The binder covers a surface of the target, a reverse transcriptase domain-containing protein from Tetrapoda, where short helices and neighbouring loops present aromatic and aliphatic side chains among many arginines. The starting design, a helical minibinder of 79 residues, meets it mainly with its first two helices. All structures and effects on binding described here are computed, not measured.

Target sequence: MLHMPSLDITTSTESPNEAASTGRRKAREFNFEKWNARITDLRKQVEELFEIKYAQAIKAKGPVSVPYPLFQSHVEDLYVEGLPEGIPFRRPSTYGIPRLERILLAKERIRFVIKK

Starting design: QSEEELYDRVFLYVVDEIIAENGDPSRRVPVEAWRVIDAGSERRFRAFLRRMLPRLSRRRRRRLIRMHLRYVRVRRANQ

Predicted structure:
Amino acid sequence: MLHMPSLDITTSTESPNEAASTGRRKAREFNFEKWNARITDLRKQVEELFEIKYAQAIKAKGPVSVPYPLFQSHVEDLYVEGLPEGIPFRRPSTYGIPRLERILLAKERIRFVIKK
Amino acid sequence: QSEEELYDRVFLYVVDEIIAENGDPSRRVPVEAWRVIDAGSERRFRAFLRRMLPRLSRRRRRRLIRMHLRYVRVRRANQ
């Protein structure tokens, strides 16, 4: 569960003729669609995680959207604990793949704190 | 660690910092990052980081540079 498989965002393209003739391989090509699909999926997973953890903190019976502006404007009373080192709490749509993966690996430690 | 895994990690971490500093990039930015990393040039990689991530902390910059150097070393060893 803690292991995220490496994302294969590269495609090595080669032909037998090119490999045989020079010993040089064609450069990797970036697969934007695969990268975009992966980041979109991870963002969705982290959003769901945050909604679950927030619902737990407010003792709600079902999933609840996180009021991100409140957590950004009332930091002394509304904050999140257990995020990996160096990752500030933000809307998941503003994270890249490495931060999203680290957050998911740390999911059991993440807690929303709501003070009076 | 395979050469491909190291390459992918450098790319993902670079783009992660670009997103953090600037928001989601246009399609051209990931493509450029890909090509700069693929070039295997420390000079070009440092220049790219200075241009795209001017506010990146020295600590984070050093981390990206070390990751790129590891990739370059493995790539050289595989040639």

Trial 1 makes the replacements Y7F, D16Y, I19Y and P30R. Binder Y7 lies against target T10 and R28, I19 against target T94, and P30 against target F30. Binder D16 sits on target G96, P98 and R99, hydrogen bonding to the G96 backbone and pairing with R99. The variant is predicted to bind far more loosely, with no reliable pose. Losing the polar contacts of D16 is a plausible cause, though no replacement is isolated.

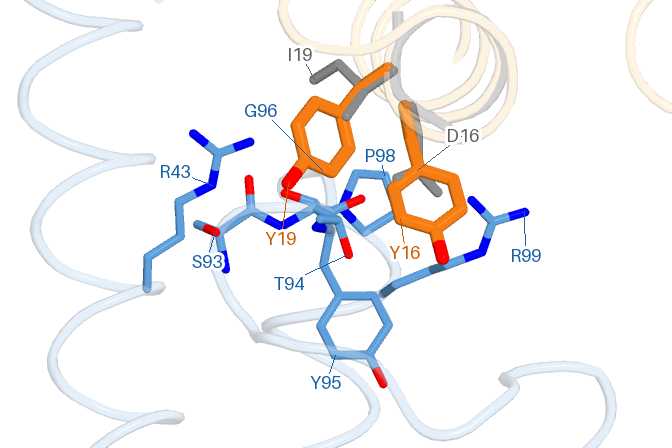
D16Y and I19Y overlaid on the earlier pose near target T94, G96 and R99, with old side chains gray, new ones orange and target residues blue. Each close-up shows one of several predicted models, with close polar atoms joined by dashes; a bond that most other predictions lack is treated as absent in the text.

Trial 2 combines E5Q, F11Y and E17L in helix 1. Binder E5 has no lasting partner, F11 rests on target I9 and F30, and E17 pairs with target R99. With these installed, the model expects a much inferior binder and cannot place it securely. A hydroxyl in a nonpolar patch or the lost salt bridge could be responsible.

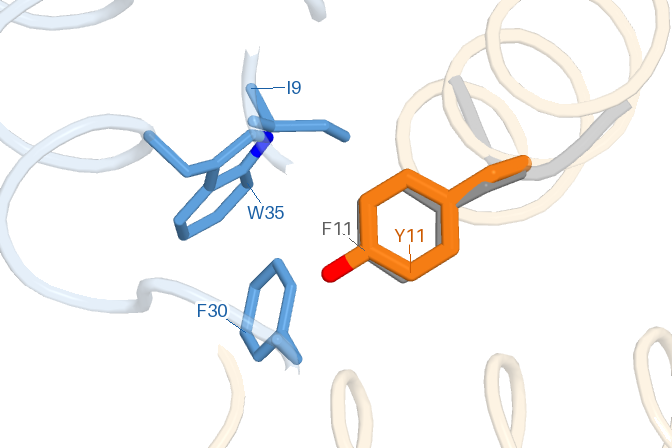
F11Y overlaid on the earlier pose near target I9, F30 and W35.

Trial 3 introduces L12Y, D16E, A20I and D24M. Binder L12 touches target I9, I97 and P98, D16 holds target G96 and R99, A20 grazes target R90 and R99, and loop residue D24 pairs with target R43. As a result, much predicted affinity is lost, and no dependable pose remains. Added bulk and a missing acid are both possible causes.

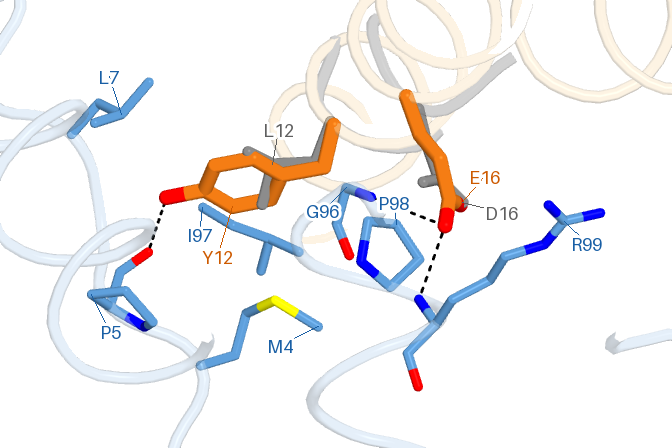
L12Y and D16E near target L7, I97, P98 and R99.

Trial 4 tests Y71F alone, in helix 4, where the tyrosine only brushes target R28. Against the starting design, the predicted advantage goes to the variant, which becomes the best design so far. F71 has no steady partner, but binder D8 gains a salt bridge with target R28, and binder L12 reaches target L7. The benefit seems indirect, perhaps a resettling of helix 1 once the hydroxyl is gone.

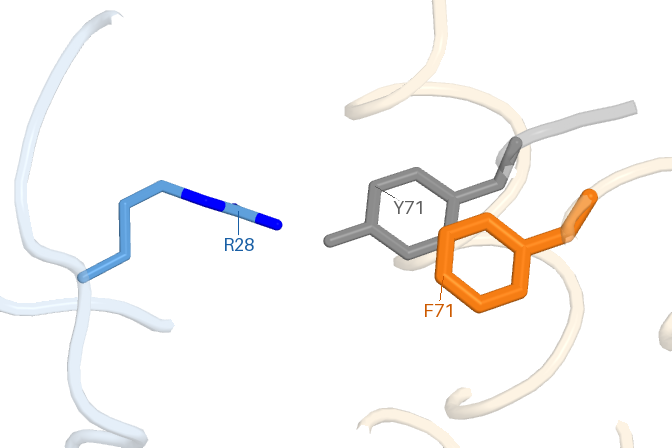
Y71F near target R28.

Trial 5 brings A20D, D24E and R27K. Binder A20 skims target R90 and R99, D24 pairs with target R43, and R27, in helix 2, lies on target F32 while pairing with E33. The variant is predicted to bind far more loosely than the best design so far and has no trustworthy pose. The old contacts do not explain this, since both existing charges are kept and the added acid faces arginines.

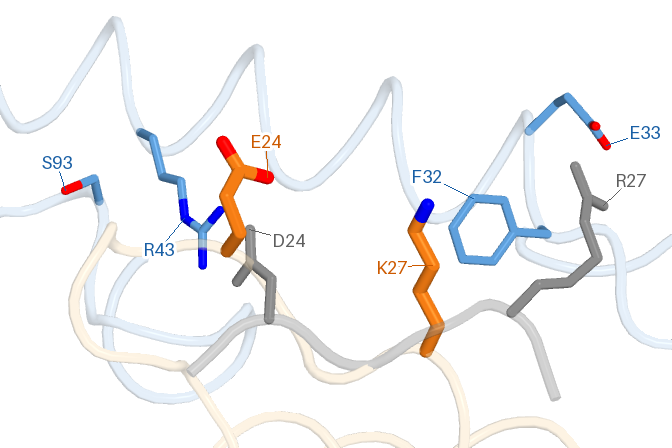
R27K and D24E overlaid on the earlier pose near target F32, E33 and R43.

Trial 6 applies L12Y, E17M, R27L and N78G. Binder L12 contacts target L7, I97 and P98, E17 and R27 pair with target R99 and E33 respectively, and N78 has no regular partner. This set gives a much inferior binder in the prediction, without a settled pose. Either the removal of charge pairs or the larger ring at position 12 may be to blame.

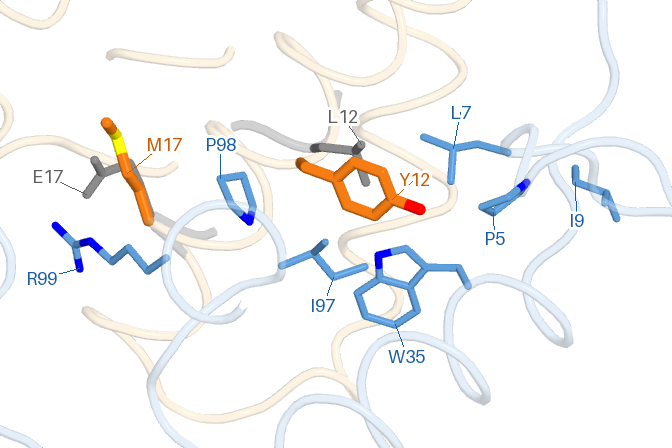
L12Y and E17M near target L7, I97, P98 and R99.

Trial 7 makes the single replacement D16L, at the aspartate that bonds to the target's G96 backbone and R99 side chain. Computed affinity falls steeply, and the pose becomes uncertain. Leucine is similar in size but can form neither polar bond, which suggests that the carboxylate is what matters here.

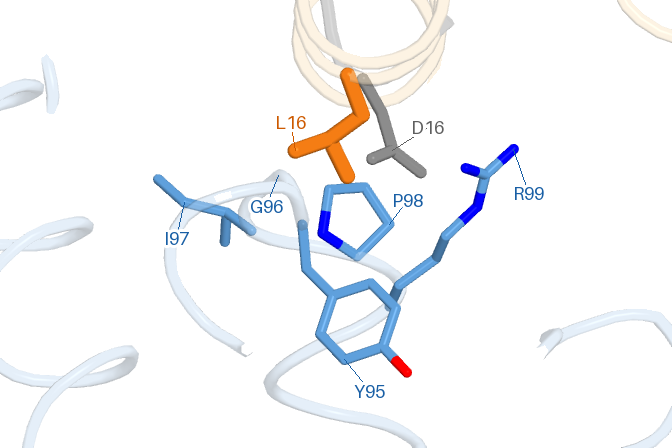
D16L overlaid on the earlier pose near target G96, P98 and R99.

Trial 8 joins V15I, D16Q, D24E and V31M. Binder V15 touches target W35, D16 engages target G96 and R99, D24 pairs with target R43, and V31 touches target F30. The predicted comparison strongly favors the best design so far, and the variant finds no clear pose. Neutralizing position 16 is a likely contributor, although the larger nonpolar side chains could also crowd the interface.

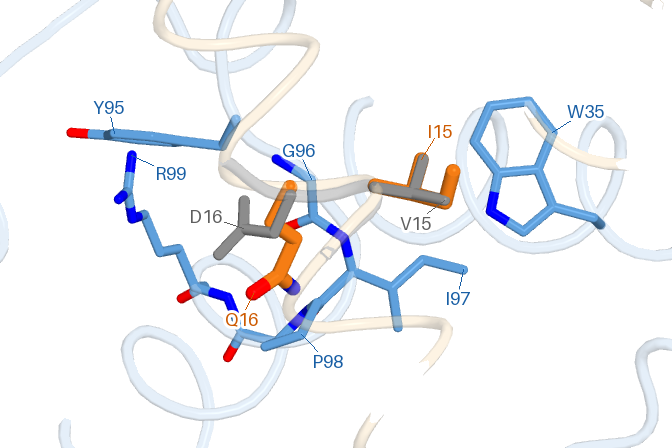
D16Q and V15I overlaid on the earlier pose near target W35, G96 and R99.

Trial 9 installs L12D, Y13E, A20D and R28E. Binder L12 lies on target L7, I97 and P98, Y13 on target P98, and A20 close to target R90 and R99, while the binder's own R28 has no stable contact. Predicted binding is far looser, with no convincing placement. Simply adding acids appears insufficient on this basic surface, perhaps because both L12 and Y13 give up nonpolar contact at once.

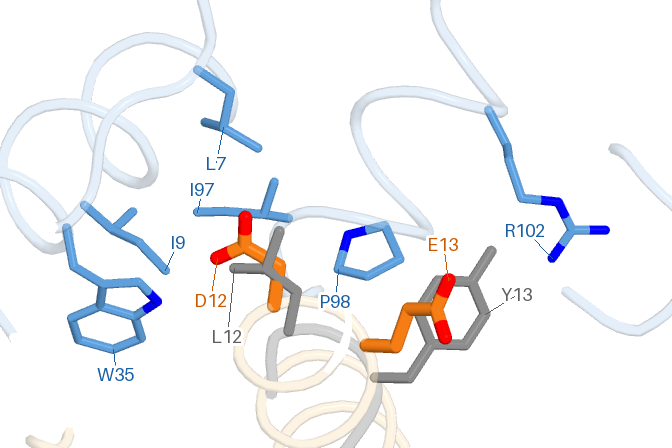
L12D and Y13E overlaid on the earlier pose near target I97, P98 and R102.

Trial 10 makes Y7W, F11A, R27M and W34V. Binder Y7 grazes target R28, F11 touches target I9 and F30, R27 meets target F32 and E33, and W34 spans target I9, T10, R28 and F30. With these in place, a much inferior binder is expected, and no pose is dependable. Trimming both aromatic side chains around target F30 probably hollows out the interface, though the lost salt bridge may share the blame.

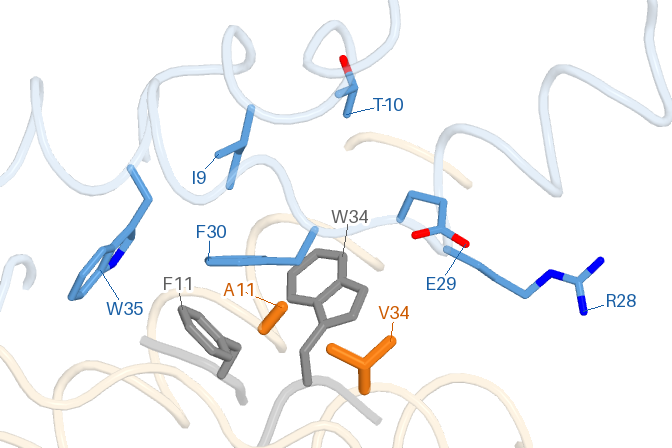
W34V and F11A near target I9, R28 and F30.

Trial 11 tests R27K by itself, at the arginine that lies on target F32 and pairs with E33. Predicted affinity is essentially neither gained nor lost, and the replacement is not carried forward. Lysine keeps both interactions, and binder D8 picks up contact with target I9. Either long, positive side chain seems to serve, so R27K alone does not account for trial 5.

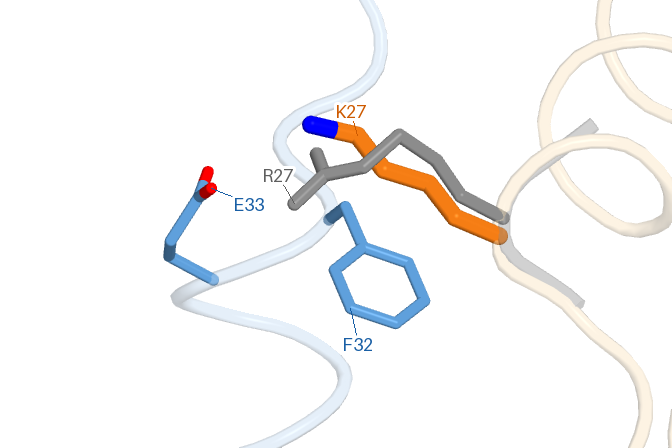
R27K near target F32 and E33.

Trial 12 tests R60Y in helix 4, where the binder's arginine sits near the like charge of target R99. The best design so far holds a large predicted advantage, and the variant cannot be placed reliably. The contacts do not explain this, as removing a repulsion would ordinarily help.

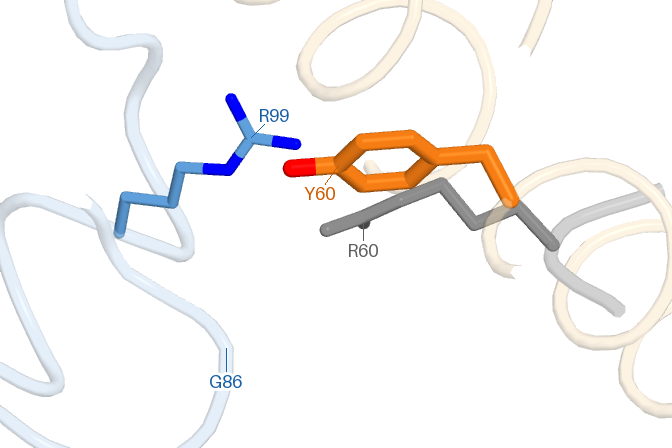
R60Y overlaid on the earlier pose near target G86 and R99.

Trial 13 combines D8F, D16G and V31K. Binder D8 pairs with target R28, D16 bonds to target G96 and R99, and V31 rests on target F30. The variant is modelled as binding far more loosely, with no firm pose. It strips acids from two arginine partners and puts a flexible glycine into helix 1, any of which could be costly.

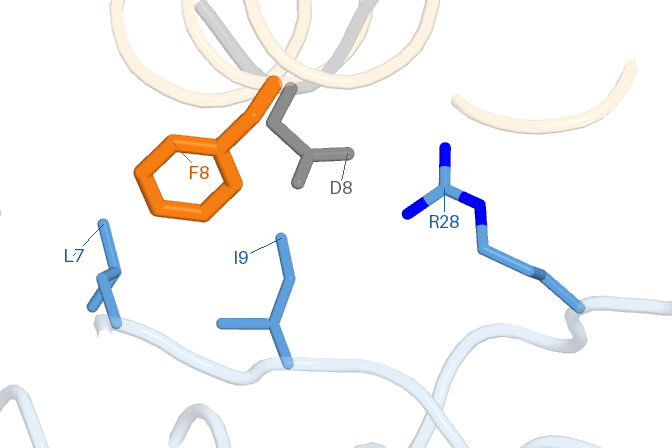
D8F overlaid on the earlier pose near target L7, I9 and R28.

Trial 14 introduces Y13F, E17D, I19R and R27V. Binder Y13 touches target P98, E17 pairs with target R99, I19 now leans on target W35, and R27 meets target F32 and E33. The prediction is a much inferior binder whose position is unresolved. An arginine placed near target R43 may be repelled, and valine cannot pair with target E33, but these effects are not separated.

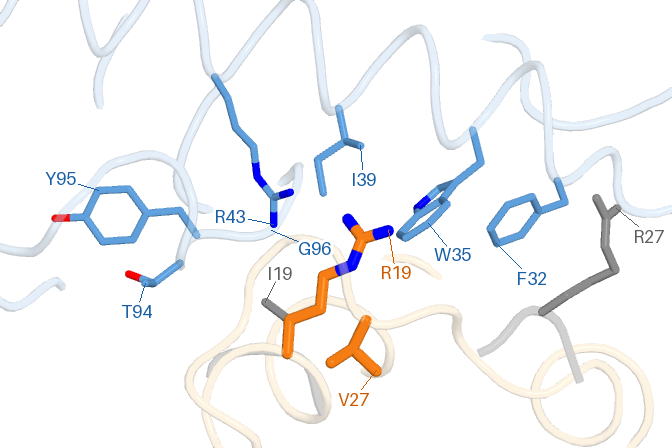
I19R and R27V overlaid on the earlier pose near target F32, W35 and R43.

Trial 15 makes only I19L, at the helix 1 isoleucine next to target W35. As a result, expected affinity drops sharply and no credible pose emerges. Size and polarity hardly change, so branching may matter, but the contacts offer no firm explanation.

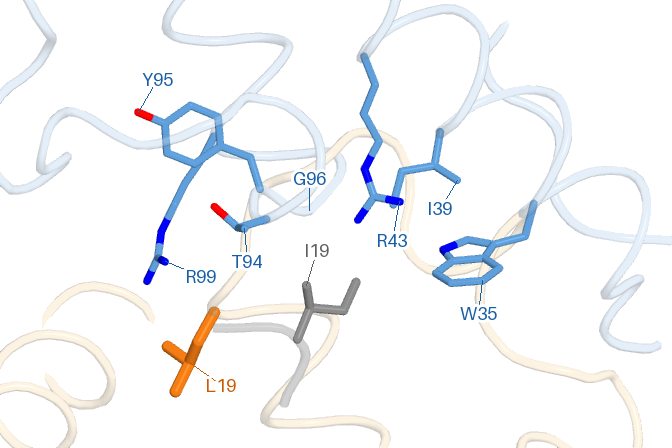
I19L overlaid on the earlier pose near target W35, I39 and T94.

Trial 16 makes only L12A, at the leucine touching target L7, I97 and P98. The prediction favors the best design so far by a wide margin and leaves the variant's pose in doubt. Alanine probably gives up this packing while offering no interaction in exchange.

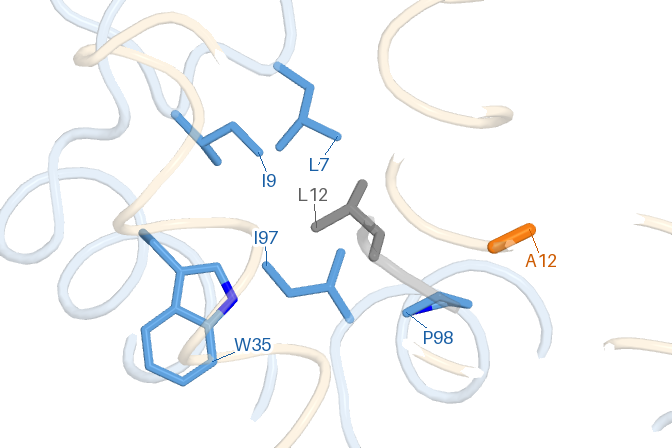
L12A overlaid on the earlier pose near target L7, I97 and P98.

Trial 17 brings Y7L, A20D and V31N. Binder Y7 brushes target R28, A20 only just reaches target R90 and R99, and V31 lies on target F30. The variant is predicted to bind more tightly and becomes the best design so far. D20 forms salt bridges with both arginines, while L7 and N31 keep their predecessors' contacts. Binder E4 gains a backbone hydrogen bond to target R28, and binder W34 leaves target I9. The new charge pairs are the likeliest benefit, but A20D was also in trials 5 and 9, so its value probably depends on the accompanying changes.

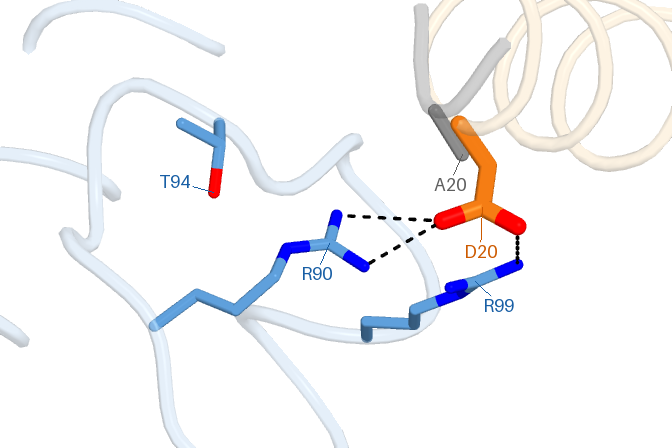
A20D near target R90, T94 and R99.

Trial 18 applies L12D, D20E, D24E and P30L. Binder L12 touches target L7, I9, I97 and P98, D20 pairs with target R90 and R99, D24 pairs with target R43, and P30 rests on target F30 and F32. With these installed, the model expects a superior binder, and all four are carried forward. The pose shifts. D12 pairs with target R38 while still touching I97 and P98, both glutamates keep their salt bridges, and L30 extends its contact to target W35. Binder W34 gains target E29 and a hydrogen bond to the target's R28 backbone.

In exchange, binder F11, E17 and I19 lose target I9, R99 and W35 respectively, and binder R75 approaches the like charge of target R25. The new salt bridge and fuller aromatic contact may outweigh these costs. No single replacement can be credited, and L12D and D24E both appeared earlier in sets predicted to bind far more weakly.

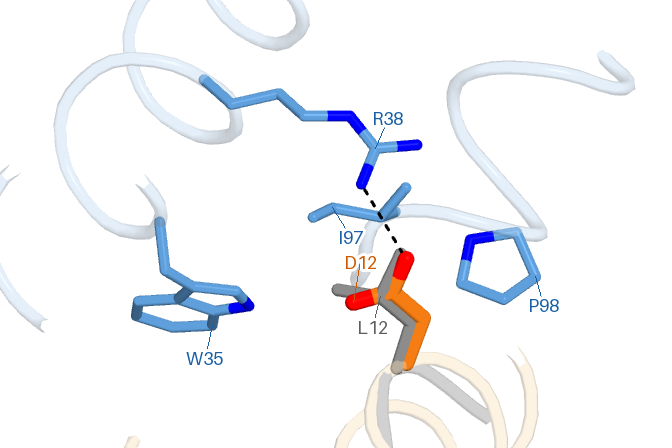
L12D near target W35, R38, I97 and P98, with the old binder laid onto the new pose.

Trial 19 makes F11W, Y13L, D16L and R28L. Binder F11 touches target F30 and W35, Y13 touches target P98, D16 bonds to target G96 and R99, and binder R28 has no steady partner. Predicted affinity is lost, so the best design so far stands. W11 keeps the aromatic contacts and L28 remains unengaged, but L13 only skims target P98 and binder V15 loses target W35. L16 stays against target G96, P98 and R99 without the hydrogen bond or salt bridge, a likely contributor given trial 7.

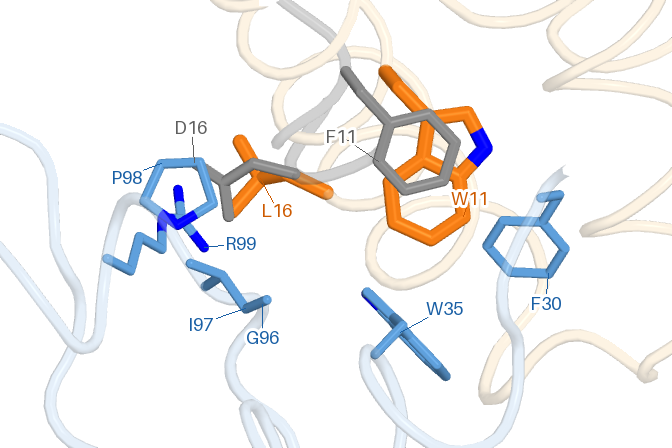
D16L and F11W near target F30, W35, G96 and R99.

The best design overall comes from trial 18 and carries Y7L, L12D, A20E, D24E, P30L, V31N and Y71F. It is predicted to bind far better than the start, with a confidently modelled interface.

Final design: QSEEELLDRVFDYVVDEIIEENGEPSRRVLNEAWRVIDAGSERRFRAFLRRMLPRLSRRRRRRLIRMHLRFVRVRRANQ

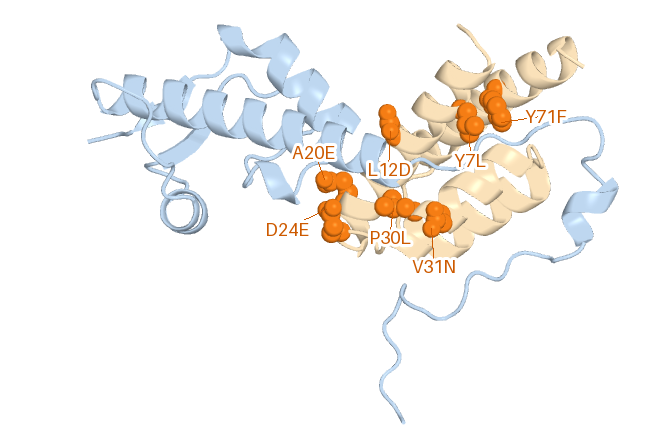
The final complex, with the target pale blue, the binder pale orange and side chains that differ from the start as orange spheres.

The predictions favor a binder that covers the target's aromatic patch and surrounds it with well-placed acids. Binder F11, V15, L30 and W34 supply nonpolar contact across target F30, F32 and W35, and Y13 covers target P98. Among the acids, binder D8 meets target R28, D12 meets R38, E20 meets R90 and R99, E24 meets R43, and D38 meets R25. The best-supported requirement is aspartate at binder position 16, bonding to target G96 and R99, since every variant that replaced it had weaker predicted binding. Position 27 suits arginine or lysine against target F32 and E33.

The predictions argue against alanine at position 12, shrinking F11 and W34 together, and adding acids indiscriminately. They also advise caution with I19L and R60Y, each of which sharply weakened computed binding on its own for unclear reasons. The acids at positions 12 and 20 were favored only in particular combinations, so they are best kept with the replacements that accompanied them.